Side chains at the interface of a minibinder and a MarR family protein

The target is a MarR family protein from Microbacterium, possibly a single domain of it. MarR proteins are best known as bacterial regulators of transcription.

Target sequence: MPRRVDHDADPAQLAFSATLRSSTMTSLMTLVQVWTSEDFQASMAVRAGVRIQSRDIPALLLLGLNGPMRPSELALALRVSGGTVSKIADRLVLGGFAARVAVATDARASRIALTRDGVAAATALFDEGERILAGLLDDWKPEELHSFSTMLGRVVDRVSAGPPE

The site is mostly helical. It takes in the stretch from Met25 to Met44, a leucine-rich region from Ser54 to Asn66, the neighbourhoods of Arg79 and Phe126, and residues near the C terminus. Our binder has 83 residues and faces the site with two helices.

Starting binder sequence: SEEEEERIYREFMRDVAREFREYARDVRRVLREAAEAAAAGEEDLEEIAARTRRRIGIYGMLLLFDLRPVIQDYQRRMAEAAQ

Modelled complex:
Amino acid sequence: MPRRVDHDADPAQLAFSATLRSSTMTSLMTLVQVWTSEDFQASMAVRAGVRIQSRDIPALLLLGLNGPMRPSELALALRVSGGTVSKIADRLVLGGFAARVAVATDARASRIALTRDGVAAATALFDEGERILAGLLDDWKPEELHSFSTMLGRVVDRVSAGPPE
Amino acid sequence: SEEEEERIYREFMRDVAREFREYARDVRRVLREAAEAAAAGEEDLEEIAARTRRRIGIYGMLLLFDLRPVIQDYQRRMAEAAQ
Repeated sequence: MPRRVDHDADPAQLAFSATLRSSTMTSLMTLVQVWTSEDFQASMAVRAGVRIQSRDIPALLLLGLNGPMRPSELALALRVSGGTVSKIADRLVLGGFAARVAVATDARASRIALTRDGVAAATALFDEGERILAGLLDDWKPEELHSFSTMLGRVVDRVSAGPPE
Repeated sequence: SEEEEERIYREFMRDVAREFREYARDVRRVLREAAEAAAAGEEDLEEIAARTRRRIGIYGMLLLFDLRPVIQDYQRRMAEAAQ
């Protein structure tokens, strides 16, 4: 498909831009894969003093963020089946991080809510993640931090404006 | 084939864009709620800021978890297409 160009593009400049985009995508994928890996999350939980399975951390964080949630709402937000969310909730309850709370007008309608220990655990895990990030950026100059934040924000804004077609 | 690989990449980029749009929507809502709380004048501004940073940070951590299966699916499909 022909592409309209206001001015003839320098082939070397186009190749350089394509190379940078590929490197950026690889870096993004690597960052996500490392941060969300079982080993990384388990290490983070140990350092935070929280005894939780890595696979249950997203649910813990989401409940801390949203408050009490119906199992169906939690399953949708986590993009897992109802059976999977039931197992996650059971482990959170067994670990003392969550409880099932009956709705006063309908005992069959229940929500999953963090206990006080669950809130503390979610807070500790978040704080450890923030501490790790701060340490990674500790020796960056203010100009570098500003530039990185600005450029990352531009990527987020462009992606959010609409799907590429 | 190259055609199959191109389709897999396009679907991957679409799924990534969707996850970022959901994140951006959540962040915009959080910022709007922070501005409303500040305008109401009944809370300490530092408390509003701290709460807002925490909420945005948690959404950012959740975005990483949401992207993981998108990336895993892409890598699996590309490996299969190369065989």

All structures and binding outcomes here come from computer prediction, and none is measured. Every swap is made in the binder, and each mutant is built from and compared with the best design so far, the incumbent.

Problem 1. Do E19Q and R21Y leave the binder's affinity intact? Solution. No, predicted affinity drops. On the binder's first helix, Glu19 forms a salt bridge with the target's Arg79, which neutral Gln19 reduces to a hydrogen bond. Binder Arg21 lies against target Ser160 and Pro163, whereas Tyr21 only grazes Val159, and binder Phe20 loses target Val156. New contacts from binder Glu6 and Tyr9 to target Ser17 and Leu20 apparently fail to compensate. Either swap could be responsible, and we keep the starting design.

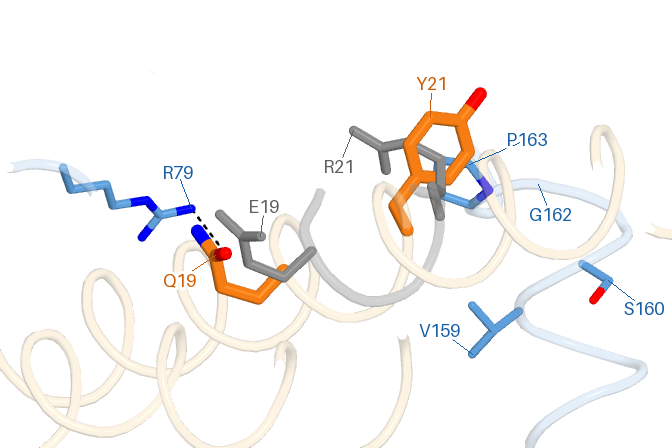
R21Y and E19Q with target Arg79, Val159, Ser160 and Pro163; in the close-ups, old side chains are gray, new ones orange and target residues blue. Here and below, any dashes link polar atoms that lie close in one sampled model; a bond that most other predictions lack is treated as absent in the text.

Problem 2. What is Q75L likely to do to binding? Solution. Likely nothing, as the prediction is about the same. Gln75, late in the binder's second helix, makes a hydrogen bond with target Gln33. Leucine cannot, and merely brushes Met29 and Gln33. Binder Arg68 also loses its hydrogen bond to the backbone of target Thr36. These bonds seem dispensable in this mutant, but with no gain the incumbent stays.

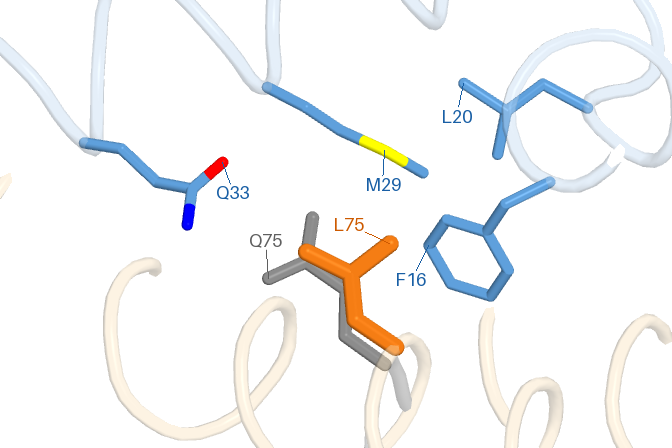
Q75L beside target Met29 and Gln33.

Problem 3. Good or bad for binding: I58K? Solution. Very bad, by prediction. Ile58, on the binder's second helix, nestles against target Leu61, Leu65 and Phe126. With lysine there, the model finds no dependable way to seat the binder, so we have no new contacts to read. A plausible reason is the cost of burying a charge among hydrocarbon side chains that cannot replace the water around it. Ile58 stays.

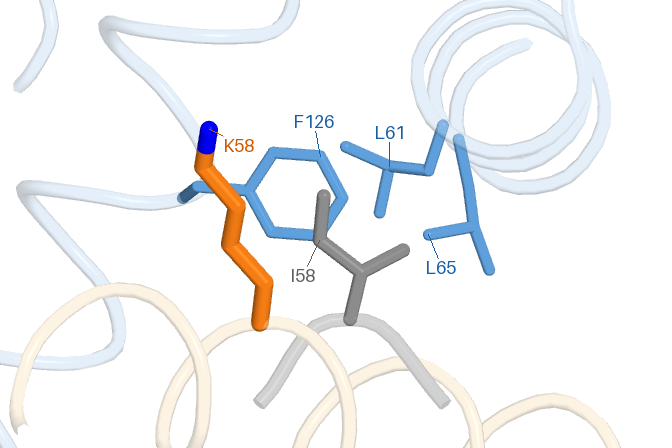
I58K at target Leu61, Leu65 and Phe126.

Problem 4. Should R54E and I58M go into the affinity-maturation round? Solution. Yes, they are predicted to boost binding. Binder Arg54 rests on target Phe126 and pairs with Asp127. Glu54 gives up that salt bridge, but keeps Phe126 and adds packing and a hydrogen bond with Thr123. Binder Met58 retains the partners of isoleucine and also reaches target Ala122, so a flexible, uncharged chain may suit this patch. Binder Met61 and Leu62 pick up target Leu61, and binder Phe65 picks up Ile57, although binder Met61 loses Gly129 and Asp66 loses its packing and salt bridge with Arg79. We cannot divide the credit, and both swaps enter the new incumbent.

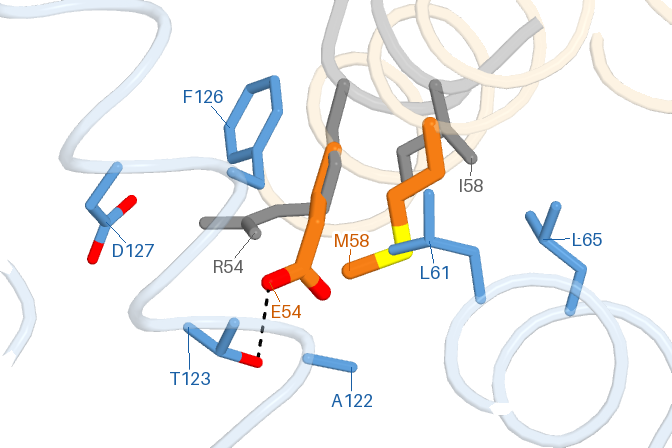
I58M and R54E among target Leu61, Leu65, Ala122, Thr123, Phe126 and Asp127.

Problem 5. Any binding penalty from E5A and M61L? Solution. Yes, a predicted penalty. Position 5, near the start of the binder's first helix, makes no lasting contact with the target as either glutamate or alanine. At binder position 61, leucine meets target Leu61 and Phe126 just as methionine does. The contacts therefore leave the loss unexplained, and neither swap is kept.

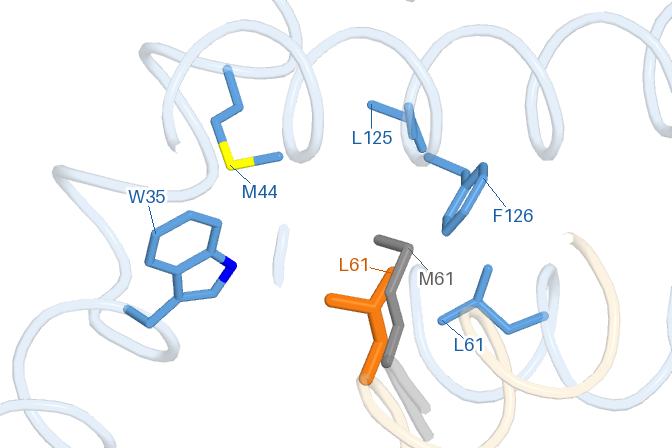
M61L with target Trp35, Met44, Leu61, Leu125 and Phe126.

Problem 6. Do F12W and E19F cost us anything in binding to the target? Solution. Yes, a great deal of predicted binding is lost. On the binder's first helix, Phe12 sits against target Met25 and Met29, and Glu19 pairs with Arg79. The mutant yields no trustworthy complex. Tryptophan may be too bulky for the space by the methionines, and phenylalanine cannot form a salt bridge, but we cannot tell which matters more. The incumbent stands.

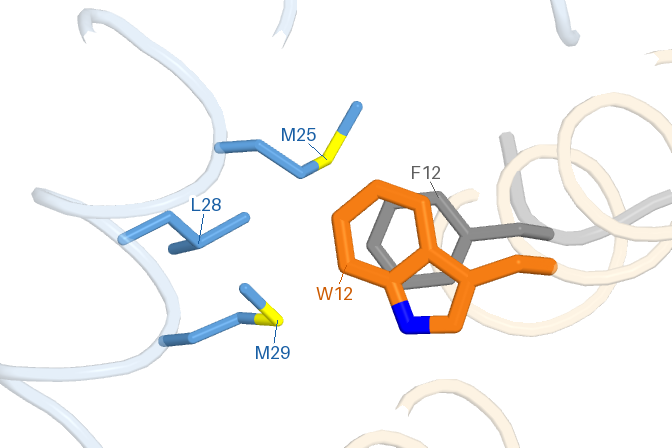
F12W near target Met25, Leu28 and Met29.

Problem 7. Do E54F and L64S leave affinity intact? Solution. No, predicted affinity falls sharply. Binder Glu54 contacts target Thr123 and Phe126, while Leu64, midway through the binder's contact stretch on the second helix, leans on target Trp35. The mutant's placement is too uncertain to assign contacts. Phenylalanine cannot supply the hydrogen bond to Thr123, and small, polar serine would cover little of the tryptophan ring. Either could do harm, and we drop both.

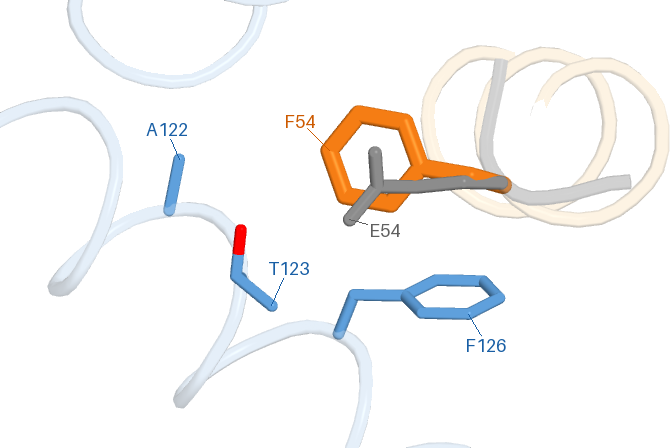
E54F next to target Ala122, Thr123 and Phe126.

Problem 8. What are R53I and L64N likely to do to binding? Solution. Likely diminish it greatly, and the model cannot settle on a bound arrangement. Binder Arg53 only skims target Phe126, whereas Leu64 packs against Trp35. Asparagine is near leucine in size but polar, so suspicion falls on the loss of a nonpolar partner for that ring. R53I could also contribute, perhaps through the binder's own fold. The incumbent is unchanged.

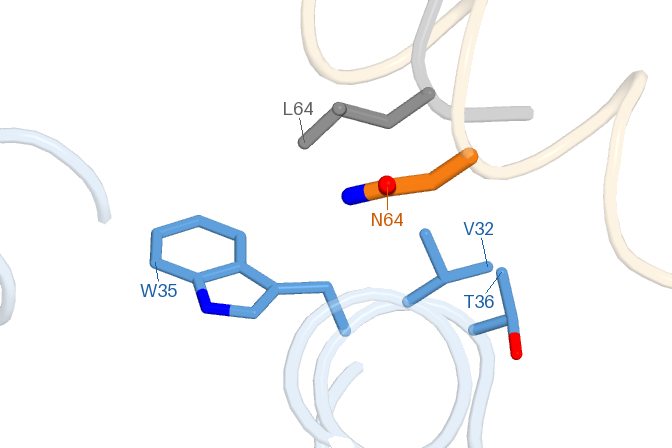
L64N by target Val32, Trp35 and Thr36.

Problem 9. Good or bad for binding: E5F and D15S? Solution. Good, according to the prediction. Both positions lie on the binder's first helix, and neither holds a consistent contact with the target before or after. Removing two negative charges might alter the helix or the binder's overall electrostatics, but that is conjecture, since the contacts offer no explanation. This mutant becomes the incumbent, with both swaps.

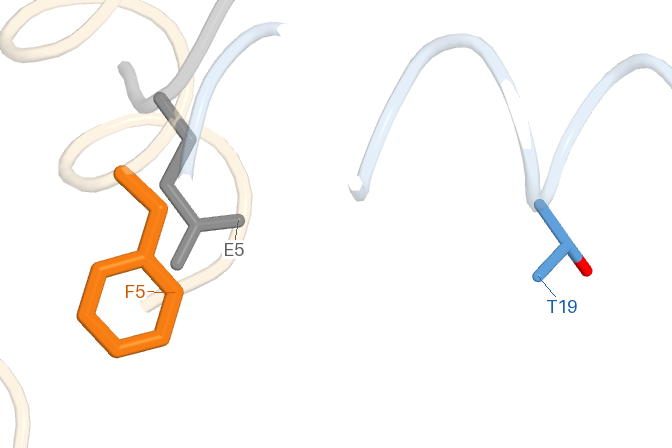
E5F shown with target Thr19.

Problem 10. Should Q75R go into the affinity-maturation round? Solution. No, it is predicted to undermine binding. Binder Arg75 makes a hydrogen bond to target Gln33, as glutamine does, but brings extra length and a positive charge. Farther away, binder Tyr59 loses a hydrogen bond to target Asn66, which may hint at a shift in seating. Preserving the bond to Gln33 is evidently not enough, and Gln75 stays.

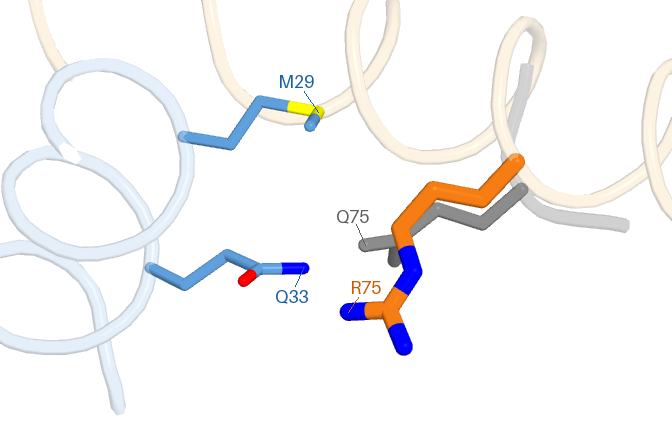
Q75R facing target Met29 and Gln33.

Problem 11. Any binding penalty from R21M and L64Y? Solution. Yes, a heavy predicted penalty, with no credible binding position. In this incumbent, binder Arg21 no longer holds a regular target contact, while Leu64 still rests on target Trp35. Tyrosine is larger and more rigid than leucine and carries a hydroxyl, so it may fit poorly there. Serine, asparagine and tyrosine together suggest a need for both modest size and nonpolar character at position 64, although each comes with another swap. We keep the incumbent.

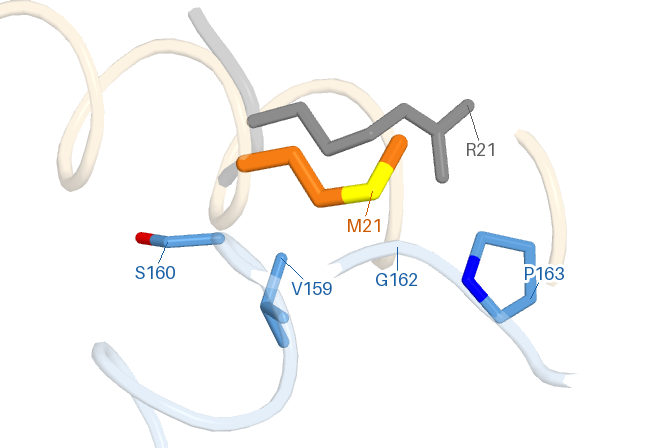
R21M, with the mutant overlaid on the earlier design's pose, near target Val159, Ser160, Gly162 and Pro163.

Problem 12. Do A24V and F65V cost us anything in binding? Solution. Yes, the predicted loss is large, and no convincing complex emerges. Binder Ala24 lies at the edge of contact with target Ser160, while the ring of binder Phe65 spans target Thr36, Gln41, Ile57 and Pro58. Valine would probably leave much of that space empty. It is also bulkier than alanine and less comfortable in a helix, so A24V may share the blame. Neither swap goes forward.

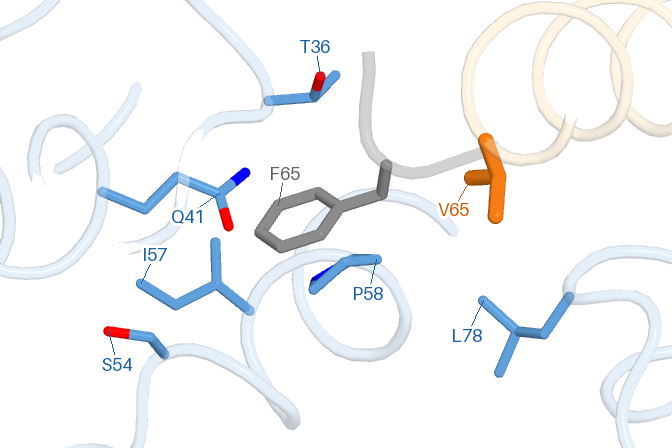
F65V amid target Thr36, Gln41, Ile57 and Pro58.

Problem 13. Does Q75N leave affinity intact? Solution. No, predicted affinity drops steeply. Asparagine carries the same amide as binder Gln75 on a chain one carbon shorter. It loses the hydrogen bond to target Gln33 and makes only glancing contact with that residue and Met29. Yet leucine loses the same bond at no apparent cost in the starting design, so the contacts cannot account for this drop. Asparagine's weaker preference for helices is one possibility. Gln75 is retained.

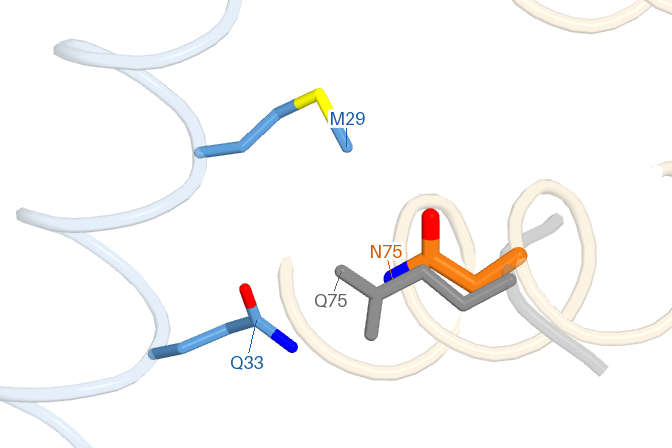
Q75N alongside target Met29 and Gln33.

Problem 14. What are Y9F and M61Q likely to do to binding? Solution. Likely diminish it. On the binder's first helix, Phe9 packs against target Met25, which tyrosine hardly reaches. On the second, binder Met61 presses on target Leu61 and Leu125 in this incumbent, whereas Gln61 lies only loosely among those residues, Trp35, Met44 and Phe126. A polar amide in these greasy surroundings is the likelier culprit, though the swaps are not tested separately. The incumbent holds.

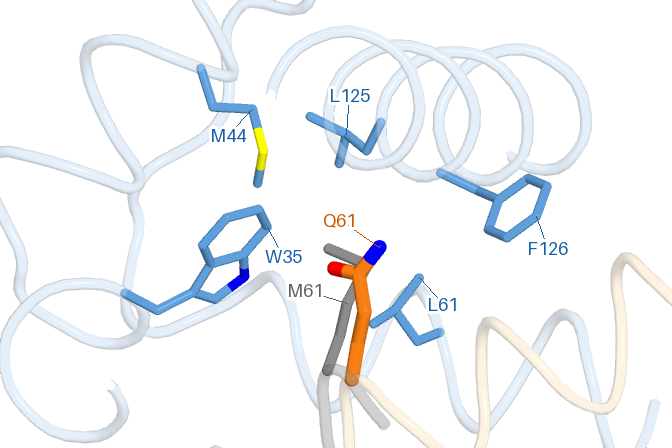
M61Q among target Trp35, Met44, Leu61, Leu125 and Phe126.

Problem 15. Good or bad for binding: D66F? Solution. Good, by prediction. In the incumbent, Asp66 on the binder's second helix has only marginal contact with target Arg79. Phe66 packs against both Leu78 and Arg79, and an aromatic ring is well suited to lying along leucine and arginine side chains. Binder Glu22 loses its salt bridge to Arg79, but the new packing appears to outweigh that. This mutant becomes the incumbent.

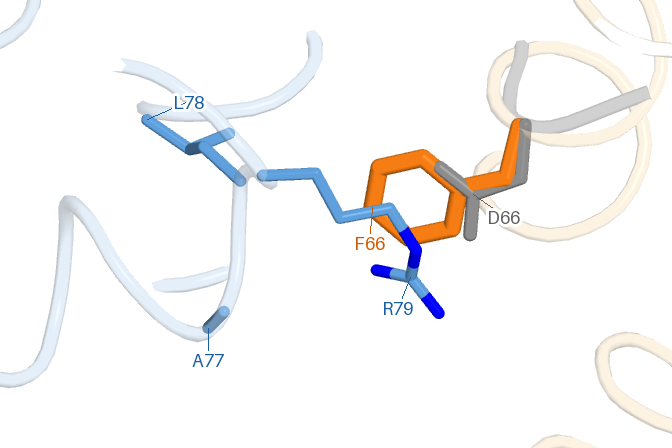
D66F with target Ala77, Leu78 and Arg79.

The best design overall carries E5F, D15S, R54E, I58M and D66F. It is predicted to bind far better than the starting design, and its interface is modelled with confidence.

Final binder sequence: SEEEFERIYREFMRSVAREFREYARDVRRVLREAAEAAAAGEEDLEEIAARTRERIGMYGMLLLFFLRPVIQDYQRRMAEAAQ

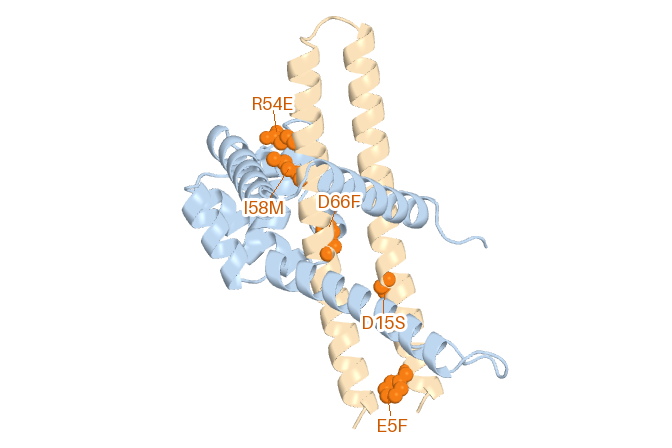
The whole final complex, with the target pale blue, the binder pale orange and side chains that differ from the start as orange spheres.

What does this target want from a binder? The predictions favor a largely nonpolar face on the second helix. That means a flexible, uncharged Met58 against target Leu61, Leu65, Ala122 and Phe126, with binder Met61 and Leu62 filling in beside it, and a modest aliphatic Leu64 on target Trp35. They favor aromatic rings at binder position 65, by target Ile57 and Pro58, and at 66, by target Leu78 and Arg79. Binder Phe12, Phe20, Leu67, Ile71 and Tyr74 extend the modelled packing, though none is tested alone.

Among polar contacts, the favored design pairs binder Glu19 with target Arg79, Arg68 with Thr36, Tyr59 with Asn66, and Glu54 with Thr123, the last despite the like charge of nearby target Asp127. Binder position 75 takes glutamine, with leucine about equal where tested. Phe5 and Ser15 are favored as a pair, for reasons the contacts do not reveal.

The clearest things to avoid in the binder, by prediction, are lysine at 58 and asparagine or arginine at 75. Evidence from paired swaps also cautions against polar or bulky residues at 64, shrinking Phe65, enlarging Phe12, and replacing Met61, Glu19 or Glu54 with the residues tried here.